Side-chain changes in a minibinder against a bacterial S4 domain protein

The target was a bacterial RNA-binding S4 domain-containing protein.

Target sequence: MAKEVTALAHGEAAANEAIRASEILFGGELDGITEATFQEIAGEVPTHEIKLDRFGGEGLWLPELLHEAGLAQSRGQARKDVKGGGVYVNNRRTDDEQHKLQSGDLLFGKYLLLRRGKRNYAVVLVK

Starting binder sequence: QSEEYMDSFERMLIAIMRIALRAARNSSDHVNAEAIERIIRLVEDDLERYSSETRELARELRVALRAVRRRRRRRERRQRGQSQ

All structures and changes in binding described here were predicted by computation, and none was measured.

1. The change p.Phe9Leu made predicted binding weaker. Phe9, in the binder's first helix, had rested against the target's Leu25, Arg119 and Tyr121. Leucine reached the same residues, but the hydrogen bond between its backbone and that of Arg119 was missing. The larger aromatic ring may have filled this site better. The starting binder remained the parent sequence.

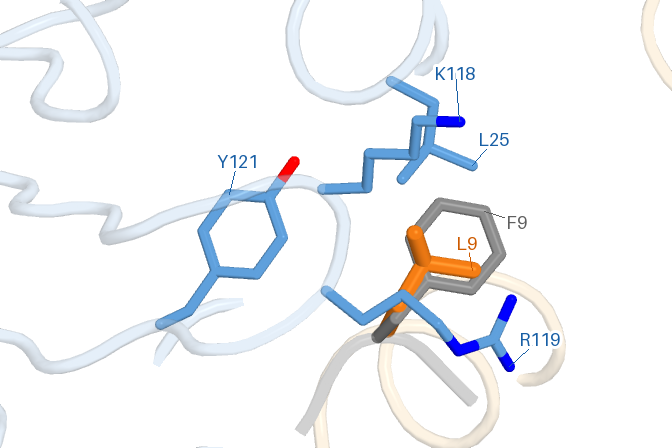
The change p.Phe9Leu beside target Leu25, Arg119 and Tyr121, with the old side chain gray, the new one orange and target residues blue. The close-ups each come from a single predicted structure, whose polar contacts are dashed; only those that persist from model to model count as bonds in the text.

2. With p.Ala35Asp, predicted binding was essentially unchanged. Ala35, in the binder's second helix, had leaned on the target's Ile19, whereas aspartate only grazed Ile19 and Ser22. The position seemed peripheral enough to tolerate a charge. The change was not kept.

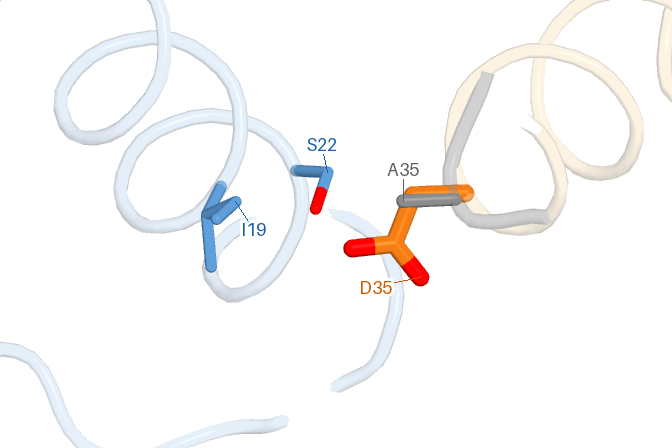
The change p.Ala35Asp near target Ile19 and Ser22.

3. Predicted binding was much weaker for p.Asp7Trp/p.Glu10Gln/p.Leu13Met/p.Ile39Ser. Tryptophan gave up the salt bridge from Asp7 to the target's Arg119, and the small Ser39 scarcely reached target Ser22, where isoleucine had packed. Met13 still met target Leu25, and position 10 stayed clear of the interface. Binder Tyr5 found new contacts, but binder Ser8 lost its hydrogen bonds to the backbone of target Arg119 and Tyr121. These losses probably added up, though no single change could be blamed. The parent sequence stayed.

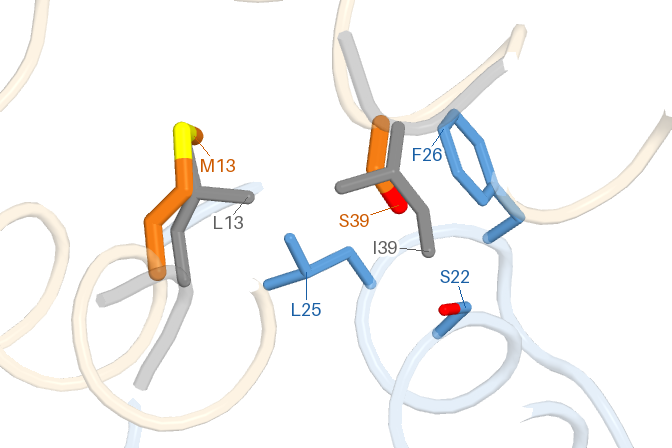
The changes p.Ile39Ser and p.Leu13Met with target Ser22, Leu25 and Phe26.

4. Combining p.Phe9Met/p.Arg22Lys/p.Ala23Val/p.Ile39Met also gave far weaker predicted binding. Met9 preserved the backbone hydrogen bond to the target's Arg119 but no longer reached Leu25. Lys22, although still positive, failed to reproduce arginine's salt bridge with target Glu40. Val23 and Met39 added contacts with target Ala15 and Ile19, respectively, which apparently could not compensate. The set was discarded.

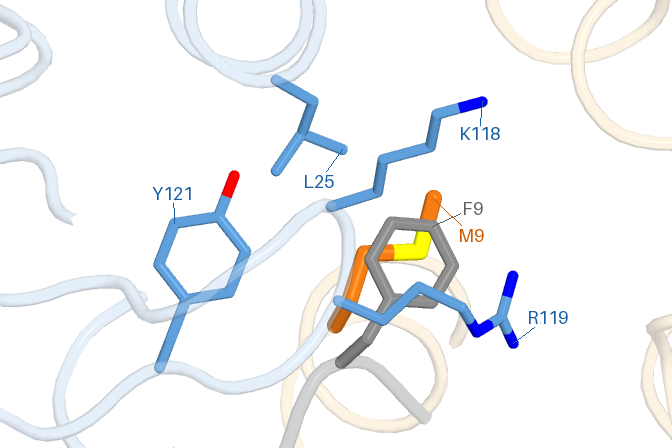
The change p.Phe9Met among target Leu25, Arg119 and Tyr121.

5. On its own, p.Arg22Ser weakened predicted binding. Arg22 had extended from the binder's first helix to pair with the target's Glu40, and the short, neutral serine made no lasting contact. Because nothing else was changed, this was good evidence that the salt bridge contributed. Arginine was retained.

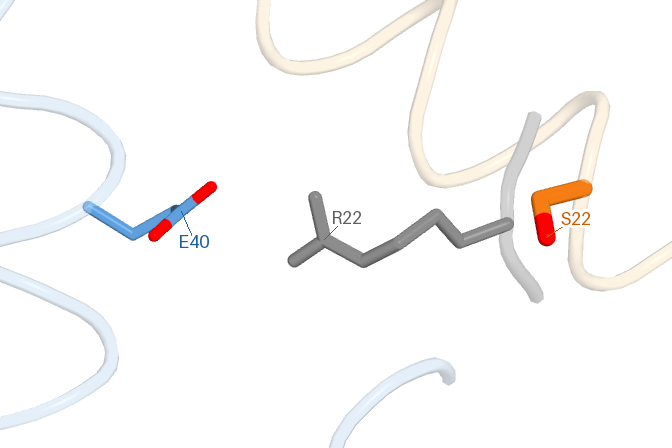
The change p.Arg22Ser opposite target Glu40.

6. The design p.Ser8Met/p.Phe9Asp/p.Glu10Asp/p.Ala15Trp had much weaker predicted binding. The binder could not be placed reliably on the target, so its new contacts were unknown. In the parent sequence, Ser8 and Phe9 had gripped target Arg119 and Tyr121, and Ala15 had fitted against target Ile41. Losing a hydroxyl, putting a charge on a hydrophobic site and crowding a small position were all plausible causes. None of the changes was adopted.

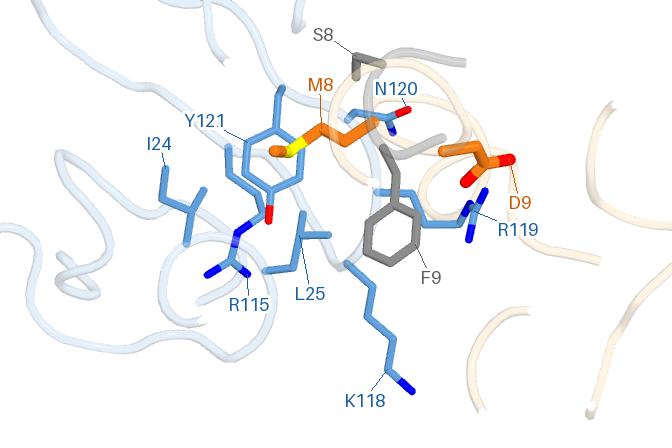
The changes p.Ser8Met and p.Phe9Asp, laid onto the earlier design's pose near target Leu25, Arg119 and Tyr121.

7. After p.Tyr50Asn, predicted binding stayed about level. Tyr50, in a binder loop, had only brushed the target's Arg119, and asparagine made no persistent contact. There had apparently been little to lose, and the parent sequence kept its tyrosine.

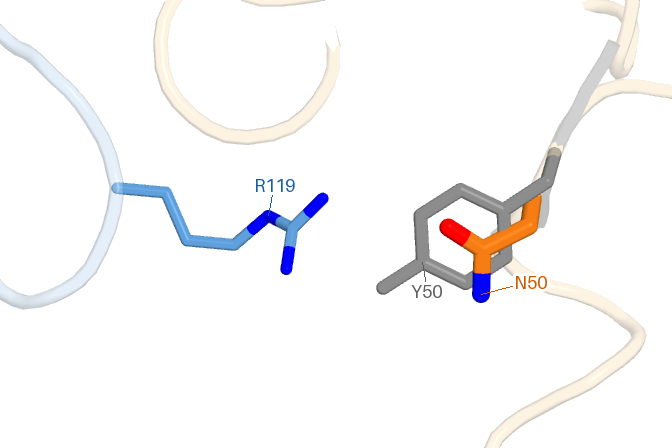
The change p.Tyr50Asn near target Arg119.

8. For p.Ser8Ile/p.Arg22His/p.Ala23Leu/p.Leu42Phe, predicted binding was far weaker. No dependable bound arrangement emerged, so any explanation rested on the old contacts. Isoleucine lacked the hydroxyl with which Ser8 could bond to the target's backbone, and histidine, short and mostly neutral, was an unlikely substitute for arginine opposite target Glu40. The effects of larger residues at 23 and at 42, which had faced target Phe26, could not be separated. The design was dropped.

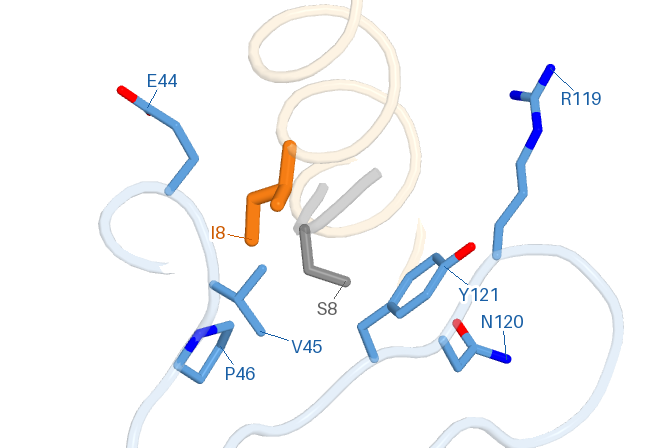
The change p.Ser8Ile beside target Val45, Arg119 and Tyr121.

9. Weaker predicted binding followed p.Met12Ile/p.Ile19Phe/p.Ala23Lys/p.Leu42Ile. Ile12 touched the same hydrophobic cluster as methionine had, the target's Ile24, Leu25, Ile41, Val45 and Tyr121. Phe19 kept target Ala18 but exchanged Glu40 and Ile41 for Glu17. Lys23 hardly met the target, and Ile42 remained on its Phe26. A rigid ring at 19 or a branched chain at 12 may have fitted less well, but the contacts did not settle which. The parent sequence was kept.

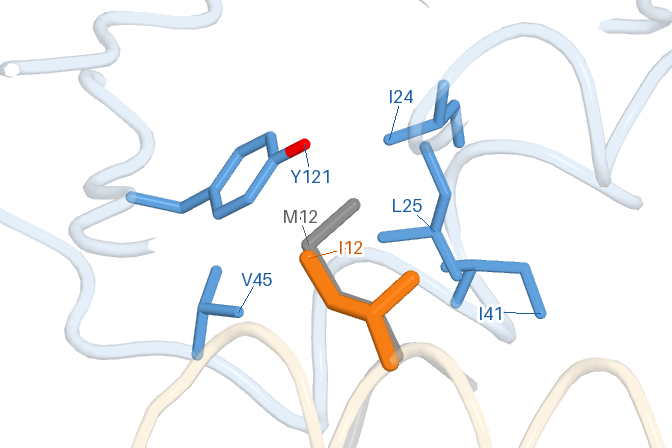
The change p.Met12Ile amid target Ile24, Leu25, Ile41, Val45 and Tyr121.

10. Introducing p.Asp7Gln/p.Met12Leu/p.Leu13Tyr/p.Ala23Met left predicted binding much weaker. The binder's position on the target became uncertain. Glutamine removed the charge that had paired with target Arg119, while the changes at 12 and 13 reshaped neighboring side chains that had both covered target Leu25. Hydrophobic character alone may not have been enough there. These changes were set aside.

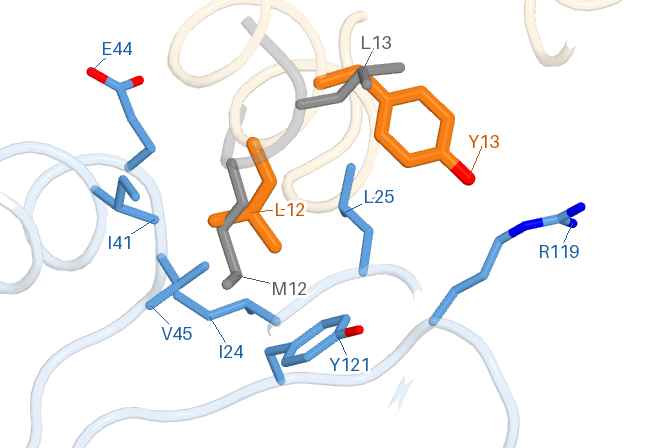
The changes p.Met12Leu and p.Leu13Tyr near target Leu25, Ile41 and Tyr121.

11. The changes p.Ala20Phe/p.Ala23Asn/p.Leu42Lys/p.Tyr50Asn made little difference to predicted binding. Phe20 settled against the target's Ala18 and Ser22, where alanine had made only glancing contact with Ala18, and Asn23 hydrogen-bonded to the backbone of target Ala14. Lys42 still lay on target Phe26, presumably through its hydrocarbon stem, and Asn50 stayed off the target. Meanwhile, binder Ile16 lost target Ala21 and binder Ile39 lost target Ser22. Gains and losses may have cancelled, and the parent sequence stood.

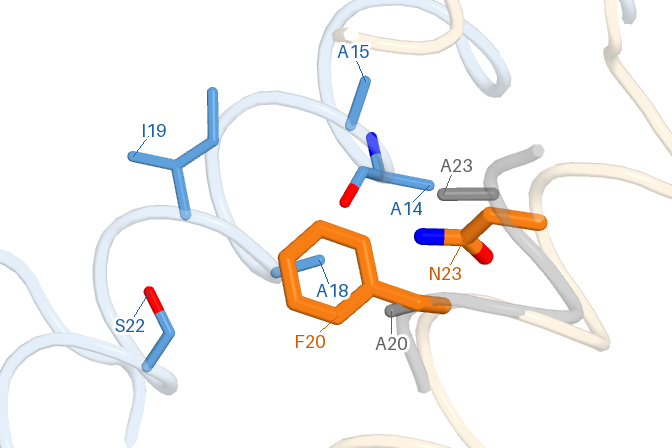
The changes p.Ala23Asn and p.Ala20Phe along target Ala14, Ala18 and Ser22.

12. With p.Glu10Val/p.Arg11Ser/p.Met12His/p.Leu13Arg, predicted binding became far weaker. No trustworthy complex was obtained. Arg11 had rested on the target's Glu44, and Met12 and Leu13 had covered the hydrophobic patch around its Leu25. Placing a polar ring and a positive charge on that patch was a likely cause, since burying such groups without partners is costly. The set was rejected.

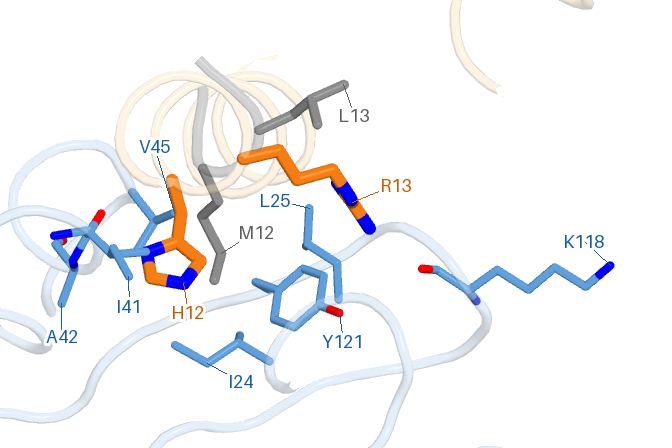
The changes p.Met12His and p.Leu13Arg, laid onto the earlier design's pose near target Leu25, Ile41 and Tyr121.

13. The change p.Ala20Met made predicted binding stronger. Ala20, in the binder's first helix, had been almost out of reach of the target's Ala18, whereas methionine extended to its Ser22. Binder Ile39 also gained target Phe26, although binder Met12 lost target Ile24. The longer hydrophobic chain probably filled space that alanine had left empty, as phenylalanine may have done among the other changes of design 11. This design became the parent sequence.

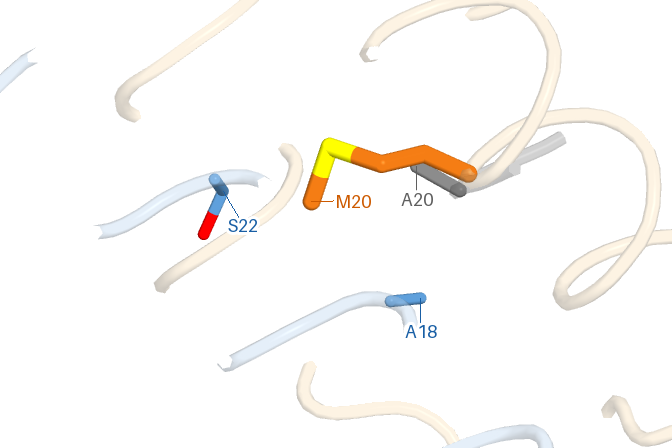
The change p.Ala20Met facing target Ala18 and Ser22.

14. Predicted binding was stronger for p.Ile16Val/p.Ile19Met/p.His30Phe/p.Asn32Pro than for the Met20 parent sequence. The smaller Val16 kept isoleucine's contacts with the target's Ala21, Ser22, Leu25 and Ile41. Met19 gave up target Ile41 but spread over Glu17, Ala21 and Thr37 while retaining Ala18 and Glu40. In the loop between the binder's helices, Phe30 added target Leu8 to histidine's contacts with Gly11 and Glu12, and Pro32 stayed on target Ile19. Binder Met20 shifted from target Ser22 to Ala18, and binder Tyr50 formed a hydrogen bond with target Arg119. Broader hydrophobic coverage plausibly helped, though the credit belonged to the group. All four changes joined Met20 in the new parent sequence.

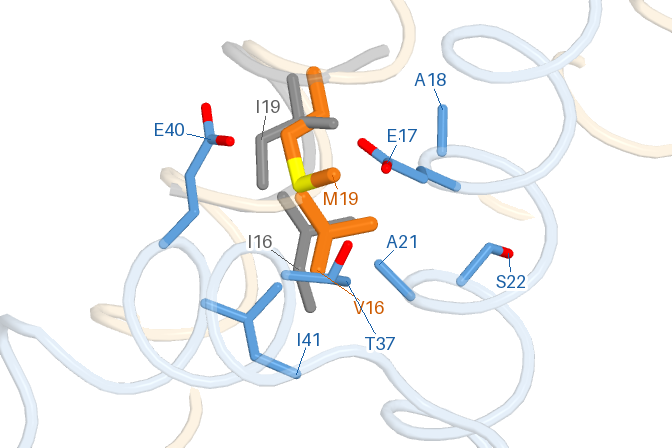
The changes p.Ile19Met and p.Ile16Val with target Glu17, Ala18, Ala21, Thr37 and Ile41.

15. Making p.Met20Leu left predicted binding much the same. Leucine sat on the target's Ala18 just as methionine had, and binder Ile39 regained target Phe26. The site seemed to need hydrophobic bulk more than one particular shape. Methionine stayed in the parent sequence.

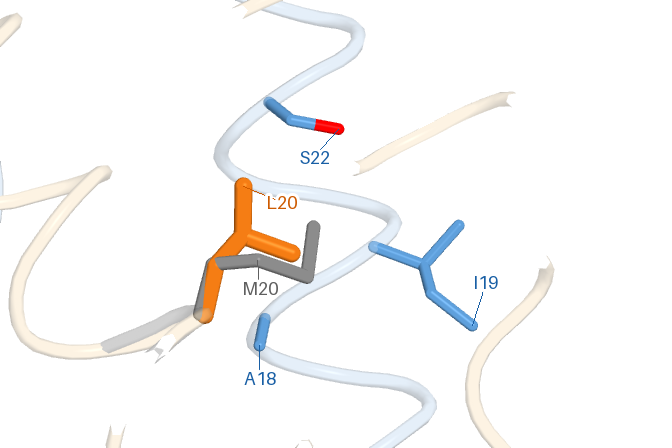
The change p.Met20Leu beside target Ala18, Ile19 and Ser22.

16. The combination p.Phe9Asp/p.Met12Ile/p.Pro32Arg/p.Ile39Trp produced much weaker predicted binding. Several contacts were new: Ile12 reached the target's Ile24 and Leu25, Arg32 hydrogen-bonded to its Asn16, and Trp39 spread from its Ser22 onto Ala18, Ile19 and Phe26. However, Asp9 lost target Leu25, binder Ala15 and Val16 both lost target Ile41, and Val16 also left Leu25. A charge in place of the aromatic ring and a loosened center probably outweighed the additions. The parent sequence was unchanged.

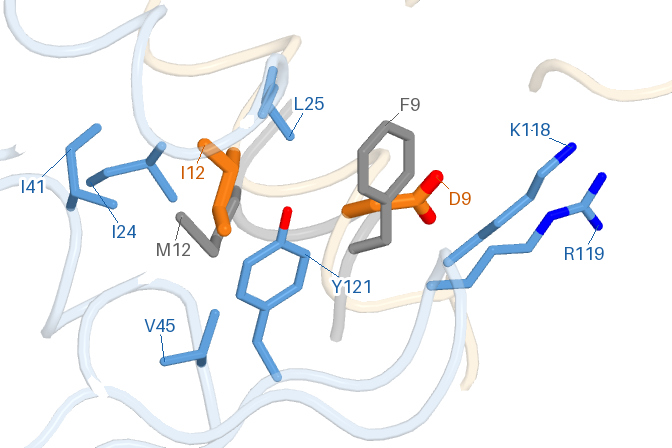
The changes p.Met12Ile and p.Phe9Asp near target Leu25, Ile41, Arg119 and Tyr121.

17. With p.Val16Leu, predicted binding was weaker. Leucine kept the target's Ala21, Ser22 and Ile41 but lost Leu25. Binder Ser8 and Met12 picked up packing, while binder Ser27 lost its hydrogen bond to the backbone of target Gly11. Isoleucine and valine, which both branch close to the backbone, had each reached Leu25, so shape seemed to matter more than size. Valine was retained.

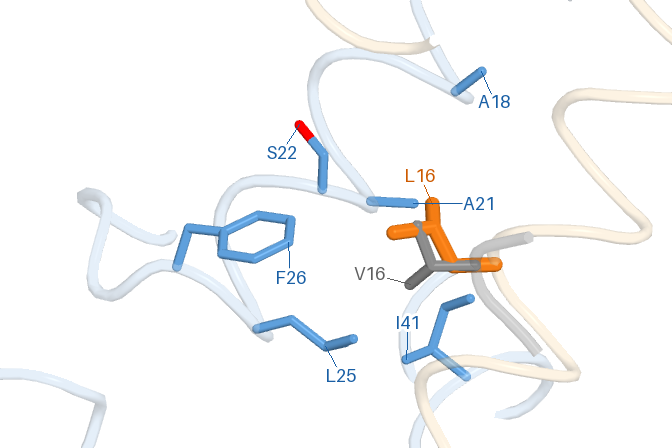
The change p.Val16Leu among target Ala21, Ser22, Leu25 and Ile41.

18. No clear shift in predicted binding came from p.Arg49Ser. Arg49, in a binder loop, had lain against the target's Arg119, bringing like charges together. Serine removed both the repulsion and the packing, which may have offset each other or simply mattered little. The change was not carried forward.

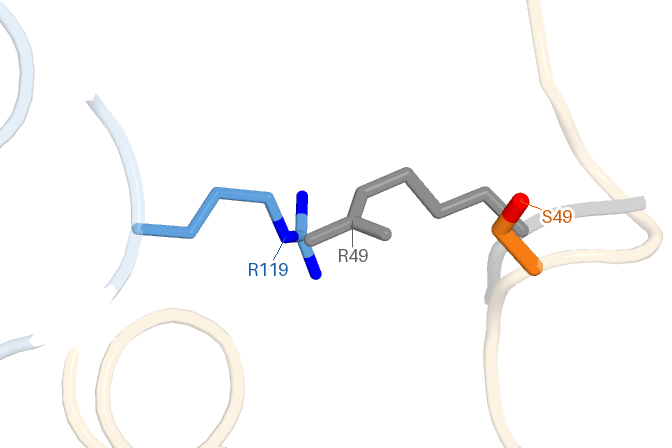
The change p.Arg49Ser near target Arg119.

19. The design p.Tyr5His/p.Ser8Met/p.Arg22Tyr/p.Val31Pro showed weaker predicted binding. Met8 packed against the target's Tyr121 and Val123 but lacked serine's hydrogen bonds, and neighboring Phe9 lost its backbone bond to target Arg119. Tyr22 traded the salt bridge with target Glu40 for contact with Ala14. Pro31 moved closer to target Ala15, and position 5 remained off the interface. The added packing apparently did not repay the lost polar bonds, and the parent sequence was kept.

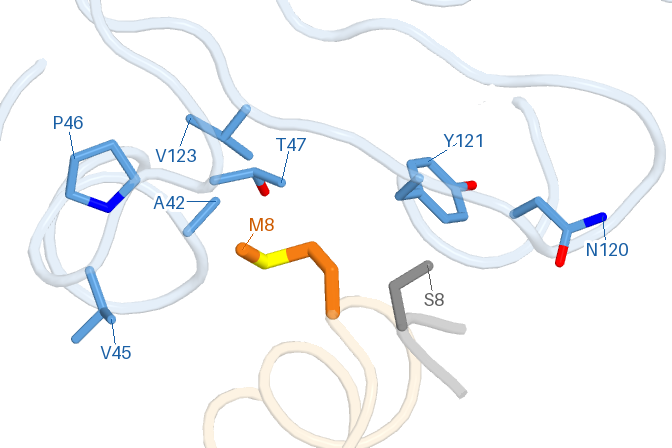
The change p.Ser8Met beside target Val45, Tyr121 and Val123.

The best design overall was design 14, which carried p.Ile16Val/p.Ile19Met/p.Ala20Met/p.His30Phe/p.Asn32Pro. Its predicted binding was much stronger than that of the starting binder, and its interface was modelled with confidence.

Final binder sequence: QSEEYMDSFERMLIAVMRMMLRAARNSSDFVPAEAIERIIRLVEDDLERYSSETRELARELRVALRAVRRRRRRRERRQRGQSQ

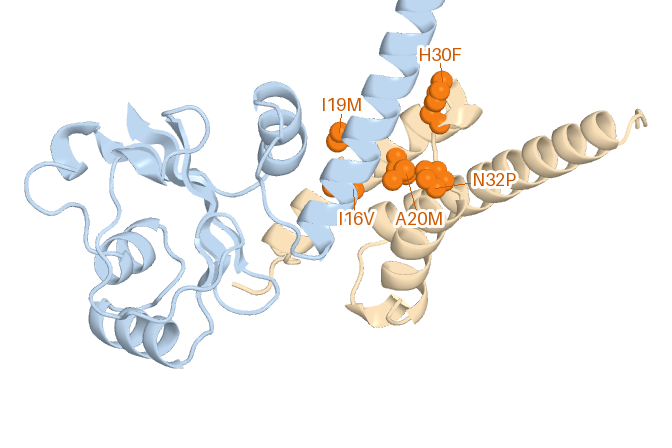
The whole final complex, with the target pale blue, the binder pale orange and side chains that differ from the start as orange spheres.

Against this target, the predictions favored a hydrophobic face on the binder's first helix. Phe9, Met12, Leu13 and a branched Val16 covered the target's Leu25, Ile41, Val45 and Tyr121, while methionine or leucine at binder position 20 suited target Ala18. Met19 and the loop residues Phe30 and Pro32 extended the coverage, though they were tested only together with Val16, and the second helix rested on target Ser22 and Phe26. Polar anchors were favored too: binder Arg22 for target Glu40 and, on evidence from combined changes only, binder Ser8 for the backbone of target Arg119 and Tyr121. Binder positions 35, 49 and 50 tolerated the polar residues tried, although 50 was tested only before its hydrogen bond appeared. The predictions argued against replacing Phe9 or Arg22, against leucine at 16 and, less directly, against bulk at 8 or polar side chains at 12 and 13. Extra contacts did not improve predicted binding when these anchors were lost.